# Reading mutations in an antibody against a DUF937 protein

The target is a DUF937 domain-containing protein from Acetobacteraceae.

Target sequence: MGLFNGISGLISGLAEGQPAGSLAEALEGSGISLSDLTQTLRQSDLGPHVASWLGAGENLPVSVEDVRQALGDPLVERIAAQFGIDTSAAAQLLAQHLPAAVSQAAPGDETTDDE

Starting antibody Fv, numbered sequentially along each chain: VH: QVQLPESGPRLVKPSETLSLTCSVSGESVNNETKIWTWIRQHPGKGLEWIGNIILGEVTLYSPSLKTRLTISIDTSKNQFYLRLNSATAADTAVYYCARMGWDRISRRDLYFFMDVWGQGTTVTVSS VL: DIVMTQSPLSLPVTPGEPASISCRSSQSLVDDDGNNYFDWYLQKPGQSPQLLIYLASKRASGVPDRFSGSGSGTYFTLKISRVEAEDVGVYYCMQGWEGHQTFGQGTKVEIK

This is the structural model for those sequences.
């Protein structure tokens, strides 16, 4: 495991001008699915926030504390370990980037079953 | 050219807060593809990493300093800051700010290194 | 913490002759793809550190080819094929494997 392992994917995406997909790629490279995180958040107090992210309107923002409560400390710690950062930094990163990442992955009104 | 001069008080009394400024020129401190870093060098010792700002806002701190340490950024002034509370004589050092740039090692992987350094500022913690 | 141990700590040199510095890490720094998360920095007298070598063997921009790095895993070497007067200073190895970096103690290179 190298320094800034998961973060390197996020920064790589930003350097290429494609920030919205970078978190999903970084999580997948770390073995953590954006869709699994989204499902966890949908089942939490942040359900309405996730609905806004998946919908056509503007994304509701979340706080660092909201993310920690919704995901729980063990999952945030696992994400932190995969990214090579501490849990506080991981929560900050998730709060900052999750809404756009979930929104960008959203299928809109169409089904998610691929043709 | 990117430059990172450090500034702040040269003498800090024990128990007070050590506060330093890194003034960035030649690049925006808000460039999220760079990592903004504090490093220090104790008298007669080598280099010690203190902490970073990643993605313009996310902070990562040395475990040994974490309880006393705050690193922050002001994009309007193009500066980032070090605050170290409850200073002791053990905090006497030359303090450097540095930028971590990167080289690409694969499609998704970057390797980070400190490619630009400030000139350093000496801080003495003494009564 | 990963401990980085440099040898020698003091290296008097004669201009025009080769020099070699080694660094050992307490843990392996190589990943499954063969990348070594290891750097060399030089701090010339009165100056800030500057990057010399990254990824164990890649020269930073502007670094002369008389500097070369080698090694893998836990043992790394910096070589200067022909020392010049401007090469004096303290050389630091650094590991980039963990979330927080650690440096070696430094090797002071000076002209005899």
């Amino acid at each position: 495991m190298g320094l800034f392992n998961g973060i390197s994917g996020l920064i790589s995406g930003l350097a290429e001008g494609q920030p919205a997909g970078s978190l999903a790629e970084a999580l997948e490279g770390s073995g953590i699915s954006l869709s699994d995180l989204t499902q966890t958040l949908r089942q939490s107090d942040l359900g309405p926030h996730v609905a806004s992210w998946l919908g056509a309107g503007e994304n509701l923002p979340v706080s660092v504390e909201d993310v920690r409560q919704a995901l729980g400390d063990p999952l945030v710690e696992r994400i932190a370990a995969q990214f090579g950062i501490d849990t506080s930094a991981a929560a900050q990163l998730l709060a900052q980037h999750l809404p756009a990442a979930v929104s960008q992955a959203a299928p809109g009104d169409e089904t998610t079953d691929d043709e | 050219q990117v430059q990172l001069p450090e500034s702040g008080p040269r003498l800090v009394k024990p128990s007070e807060t050590l506060s330093l400024t890194c003034s960035v020129s030649g690049e925006s401190v808000n460039n999220e593809t760079k990592i903004w870093t504090w490093i220090r060098q104790h008298p007669g010792k080598g280099l010690e990493w203190i902490g970073n700002i990643i993605l313009g806002e996310v902070t990562l701190y040395s475990p040994s300093l974490k309880t006393r340490l705050t690193i922050s950024i002001d994009t309007s002034k193009n500066q980032f800051y070090l605050r170290l509370n409850s200073a002791t004589a053990a905090d006497t050092a030359v303090y450097y700010c540095a930028r971590m740039g990167w080289d690409r090692i694969s499609r998704r992987d970057l390797y980070f290194f400190m490619d630009v350094w400030g000139q350093g500022t000496t801080v003495t913690v003494s009564s | 913490d990963i401990v980085m141990t440099q040898s020698p700590l003091s290296l008097p040199v004669t201009p025009g002759e080769p020099a070699s510095i080694s660094c050992r890490s307490s843990q392996s720094l190589v990943d499954d793809d063969g990348n070594n998360y290891f750097d060399w920095y030089l701090q010339k007298p009165g100056q800030s550190p500057q990057l010399l070598i990254y990824l164990a063997s890649k020269r930073a921009s502007g670094v002369p080819d008389r500097f070369s790095g080698s090694g893998s895993g836990t043992y790394f070497t910096l070589k200067i094929s022909r020392v010049e007067a401007e090469d004096v200073g303290v050389y630091y190895c650094m590991q980039g494997w963990e979330g927080h970096q650690t440096f070696g103690q430094g090797t002071k290179v000076e002209i005899k």

Every structure and outcome here is a computational prediction, not a measurement.

## Light W97F + G99W

In CDR-L3, light W97 lies against target M1 and G2 and hydrogen-bonds to the M1 and L3 backbone, while light G99 only grazes target L3 and G84. What comes of shrinking one and enlarging the other?

The modelled interface improves, and this mutant replaces the starting design as the reference. Light F97 keeps little contact, but light W99 rests on target G84, I85 and D86, and heavy R108 gains a salt bridge to target E28. The new indole plausibly covers surface that glycine left bare, though neither mutation is tested alone.

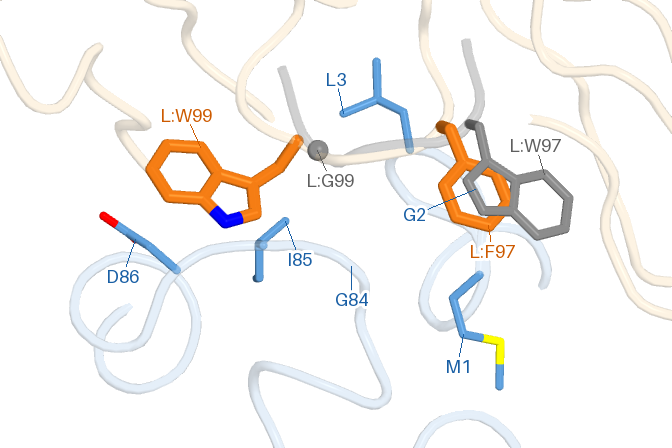
Light W97F + G99W near target M1–L3 and G84–D86, with old side chains gray, new ones orange and target residues blue. Dashes in these pictures mark polar contacts in a single prediction; the description keeps to bonds found in a majority of the models.

## Heavy I54F + light F97M

Heavy I54, in CDR-H2, contacts target F4, and light F97 brushes target M1–L3. How do an aromatic ring at the first site and a flexible chain at the second fare?

Together they improve the modelled interface and become the reference. Heavy F54 touches target I7 as well as F4, while light M97 remains marginal. Heavy L55 and E57 gain backbone hydrogen bonds to target H97 and Q96, and the E28 bridge disappears. Fuller coverage of the hydrophobic F4–I7 patch may contribute.

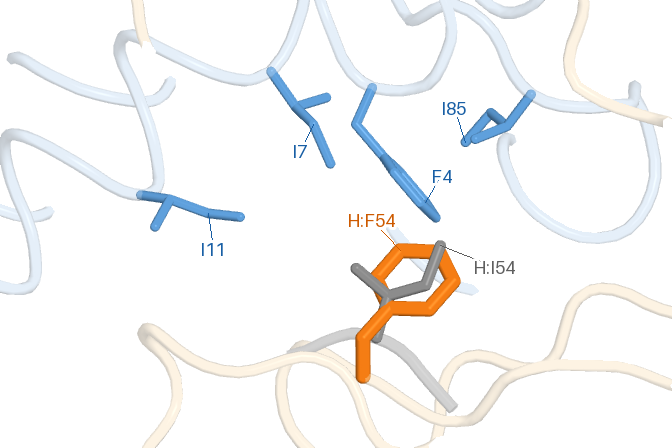
Heavy I54F beside target F4, I7, I11 and I85.

## Heavy F54E + light Y37P

Heavy F54 sits on target F4 and I7. Light Y37, in CDR-L1, touches target G2 and hydrogen-bonds to N5. What do glutamate and proline do here?

The modelled interface deteriorates sharply, so the reference stands. No reliable pose emerges. Burying a charge against hydrophobic residues is probably costly, and proline could also distort CDR-L1.

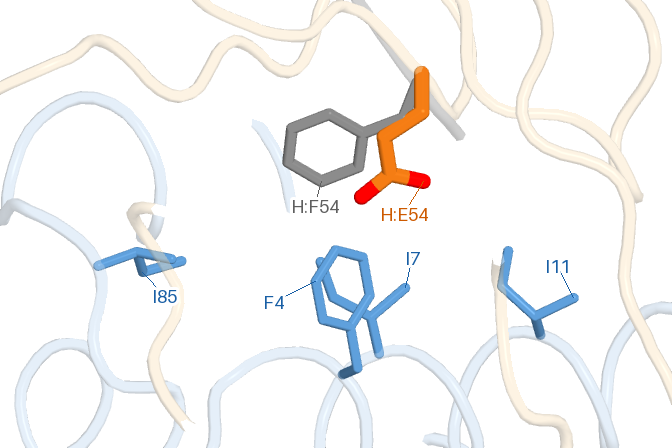
Heavy F54E beside target F4, I7, I11 and I85.

## Heavy R108I + F112Y

In CDR-H3 of the reference, heavy R108 makes a backbone hydrogen bond with target G9 and a salt bridge with E25. Heavy F112 nestles against target F4 and I11. What if one loses its charge and the other gains a hydroxyl?

This mutant is set aside because the modelled interface deteriorates. Heavy I108 makes neither bond, heavy Y112 trades target I11 for S8, and heavy F54 loses target F4. The missing salt bridge or the rearranged hydrophobic contacts could be responsible.

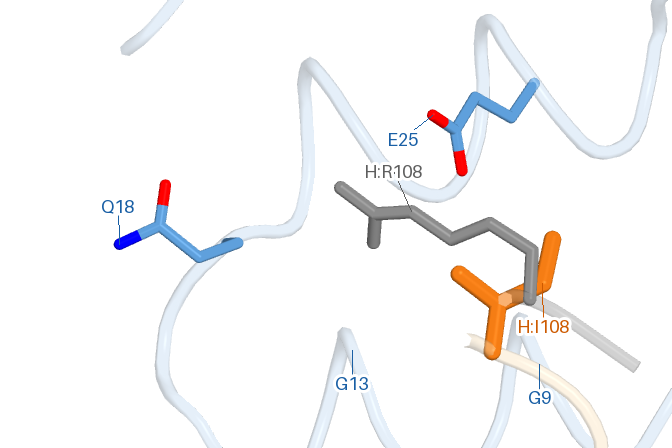
Heavy R108I with target G9, G13, Q18 and E25.

## Heavy L60Y + L110Y

Heavy L60, in CDR-H2, meets target F4, I85, D86 and A89. Heavy L110, in CDR-H3, lies along target S8, I11 and S12, with a backbone hydrogen bond to S8. How do tyrosines compare?

A large deterioration of the modelled interface leaves the reference in place. The complex cannot be placed with confidence, perhaps because at least one site lacks room for a rigid, hydroxyl-tipped ring.

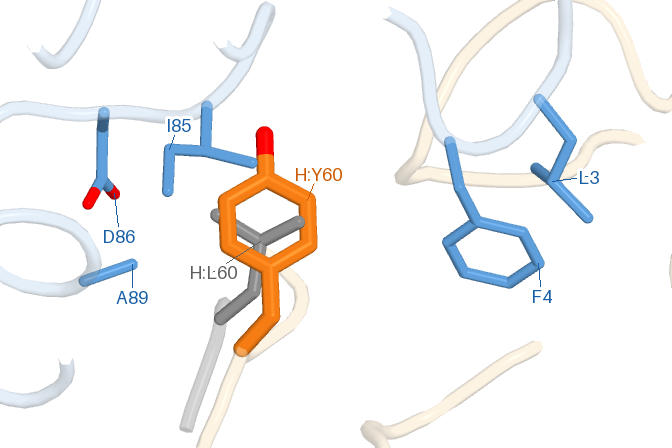
Heavy L60Y among target L3, F4, I85, D86 and A89.

## Heavy E57F

Heavy E57, in CDR-H2, forms a backbone hydrogen bond to target Q96. What changes with phenylalanine?

The modelled interface deteriorates, and glutamate stays. Heavy F57 leans on target Q96 without that bond, while heavy L55 loses its contact with target L10 and its bond to H97. The ring seems to shift the loop, sacrificing more than it adds.

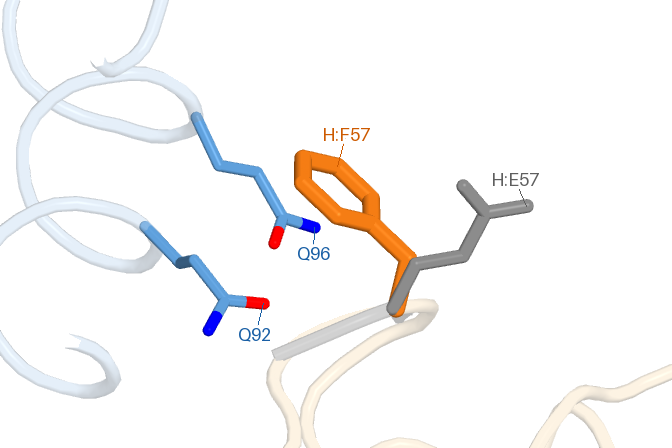
Heavy E57F next to target Q92 and Q96.

## Heavy L55I + D109G

Heavy L55 contacts target L10 and L93 and makes a backbone hydrogen bond to H97. Heavy D109, in CDR-H3, scarcely reaches target S8. What follows from a leucine isomer and a glycine?

The pair is dropped, as the modelled interface deteriorates severely. With no dependable pose, the cause is uncertain. Isoleucine branches closer to the backbone and may fit poorly, or glycine may loosen CDR-H3.

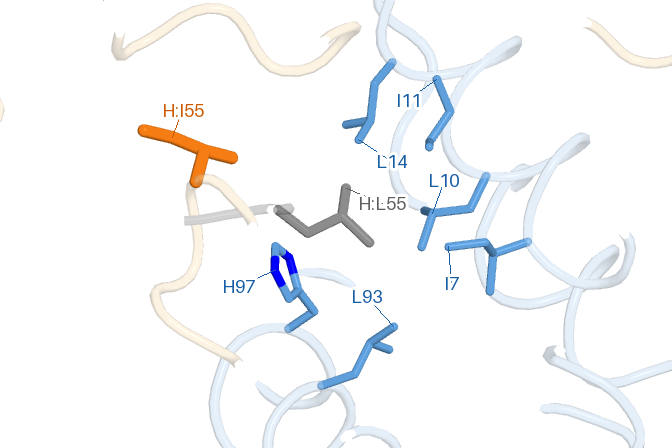
Heavy L55I, laid onto the reference pose, with target I7, L10, I11, L14, L93 and H97.

## Heavy L60I + light W99T

Heavy L60 spans target F4, I85, D86 and A89, and light W99 shares I85 and D86 with it. How does this patch respond to two β-branched residues?

Here the modelled interface deteriorates, and the reference is kept. Heavy I60 retains only target I85, light T99 merely skims target L3, and framework residue heavy K66 loses its salt bridge to target D86. Both replacements appear to lack the necessary reach.

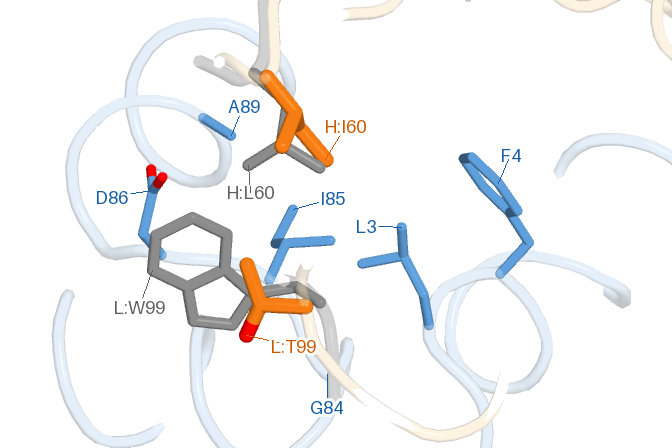
Heavy L60I + light W99T with target L3, F4, G84–D86 and A89.

## Heavy I35A + light W99A

Heavy I35, in CDR-H1, touches target F4, while light W99 covers target I85 and D86. What happens when both become alanine?

The modelled interface deteriorates, so neither carries forward. Heavy A35 still meets target F4, and light A99 keeps I85 but loses D86. Smaller side chains presumably bury less surface, even though heavy M100 picks up target L3.

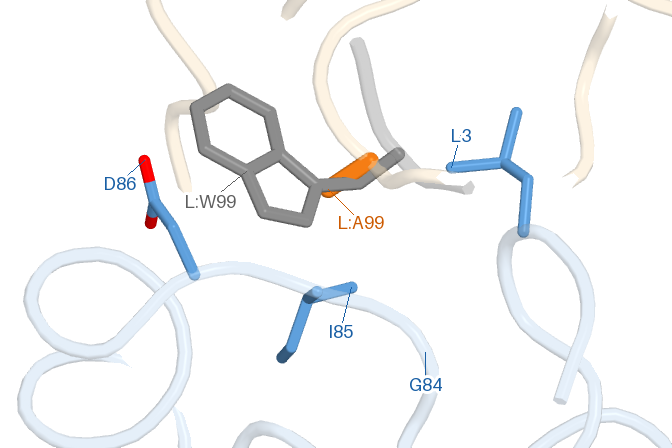
Light W99A near target L3 and G84–D86.

## Heavy F54P + L60D

Heavy F54 and L60 both bear on target F4, with the former also touching I7 and the latter I85, D86 and A89. What do proline and aspartate bring?

They make the modelled interface deteriorate steeply and are discarded. No trustworthy pose is found. Proline may bend CDR-H2, and aspartate would put negative charge near hydrophobic residues and acidic target D86.

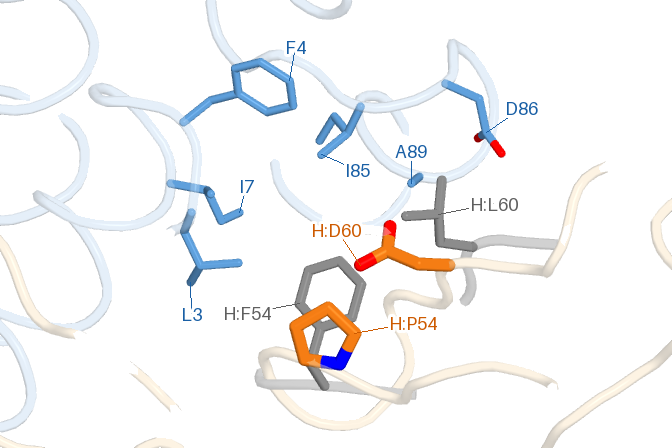
Heavy F54P + L60D with target L3, F4, I7, I85, D86 and A89.

## Heavy F54M

Heavy F54 bridges target F4 and I7. How does methionine, hydrophobic but flexible, compare?

Phenylalanine is retained, since the modelled interface deteriorates. Heavy M54 touches target F4 alone, and neighbouring contacts reshuffle, with heavy L55 moving from target L93 to I7. This single mutation suggests that the ring's breadth matters beyond hydrophobicity.

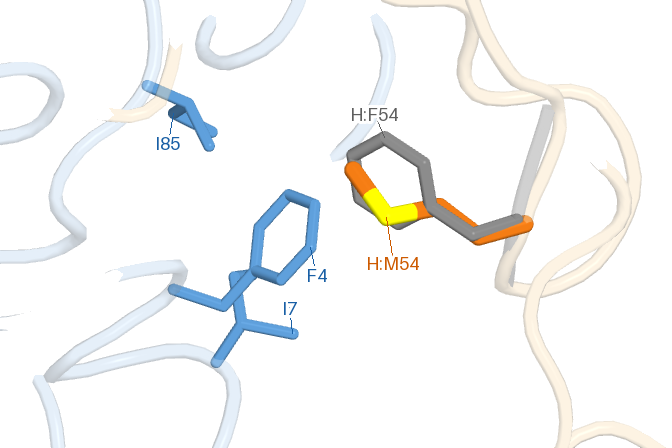
Heavy F54M beside target F4, I7 and I85.

## Light Y37R

Light Y37 rests on target G2 and hydrogen-bonds to N5. What does arginine do at the target's N-terminal end?

The modelled interface improves, making this mutant the reference. Light R37 keeps target G2 and exchanges the N5 bond for one to the L3 backbone. Heavy I35 also gains target I11, and heavy F112 gains S8. A long hydrogen-bond donor probably suits the exposed backbone of this loop.

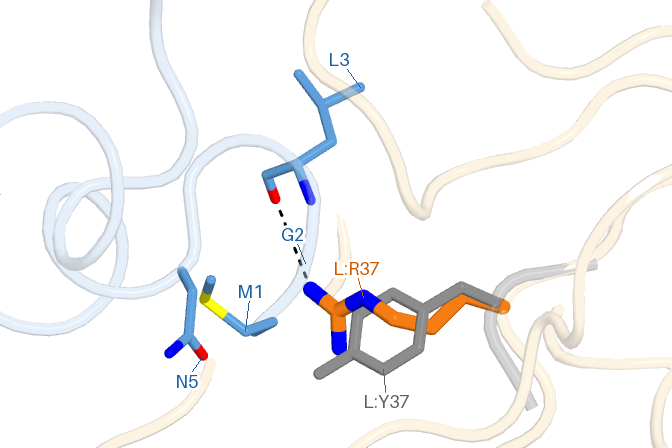
Light Y37R with target M1, G2, L3 and N5.

## Light R37M

Light R37 touches target G2 and bonds to the L3 backbone. What if the side chain stays long but turns nonpolar?

With methionine the modelled interface deteriorates, so arginine remains. Light M37 makes no persistent target contact, which suggests that the polar tip holds arginine in place.

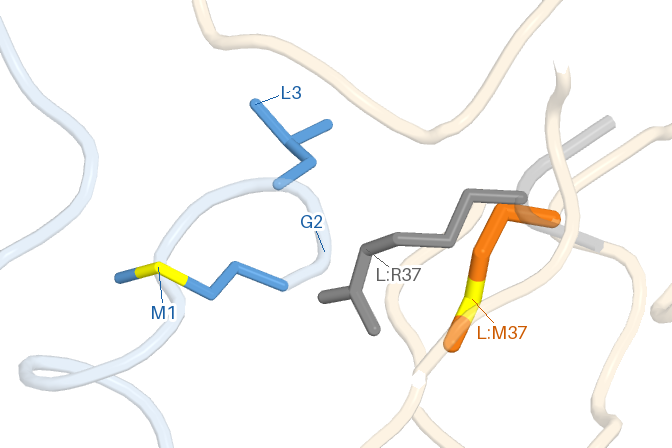
Light R37M near target M1–L3.

## Light R37A + M97F

Light R37 engages target G2 and L3. Light M97 now lies against target M1 and shares a backbone hydrogen bond with L3. How do alanine and a return to phenylalanine fare?

The reference holds as the modelled interface deteriorates. Light A37 has no lasting target contact, and light F97 keeps the backbone bond but loses target M1. Removing the arginine may be explanation enough, so the effect of phenylalanine is unresolved.

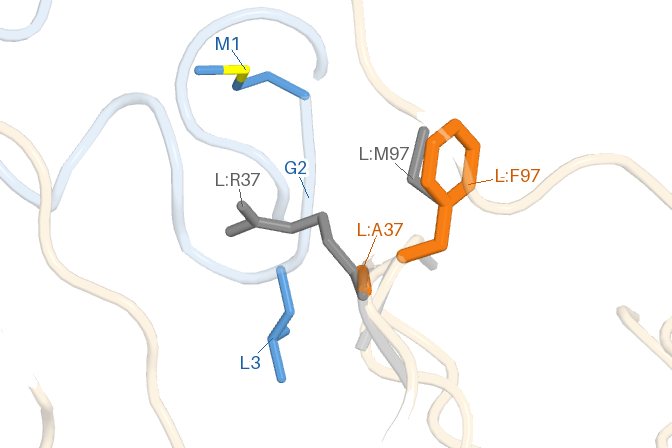
Light R37A + M97F near target M1–L3.

## What this target wants

The best design carries heavy I54F and light Y37R + W97M + G99W. Its modelled interface is confidently predicted and greatly improved over the start.

Final sequence: VH: QVQLPESGPRLVKPSETLSLTCSVSGESVNNETKIWTWIRQHPGKGLEWIGNIFLGEVTLYSPSLKTRLTISIDTSKNQFYLRLNSATAADTAVYYCARMGWDRISRRDLYFFMDVWGQGTTVTVSS VL: DIVMTQSPLSLPVTPGEPASISCRSSQSLVDDDGNNRFDWYLQKPGQSPQLLIYLASKRASGVPDRFSGSGSGTYFTLKISRVEAEDVGVYYCMQGMEWHQTFGQGTKVEIK

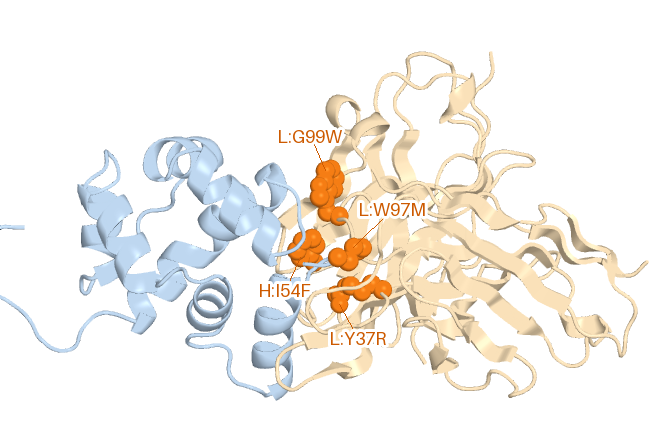
The whole final complex, with the target pale blue, the binder pale orange and side chains that differ from the start as orange spheres.

The predictions favor hydrophobic cover for target F4, I7 and I11, supplied by heavy I35, F54, L60, M100, L110 and F112. Heavy 54 does best with an aromatic ring. Around target I85 and D86, they favor leucine at heavy 60 and bulky tryptophan at light 99, alongside the heavy K66 salt bridge.

Polar contacts border this core. The models prefer arginine at light 37, bonding to the target L3 backbone, which light G96 and M97 also engage. Heavy L55 and E57 bond to target H97 and Q96, and heavy R104 pairs with target E16.

The predictions disfavor methionine at heavy 54 or light 37 and phenylalanine at heavy 57. Evidence from paired mutations, where blame is less certain, also argues against acids or prolines in the core, tyrosines replacing its leucines, isoleucine at heavy 55 and small residues at light 99.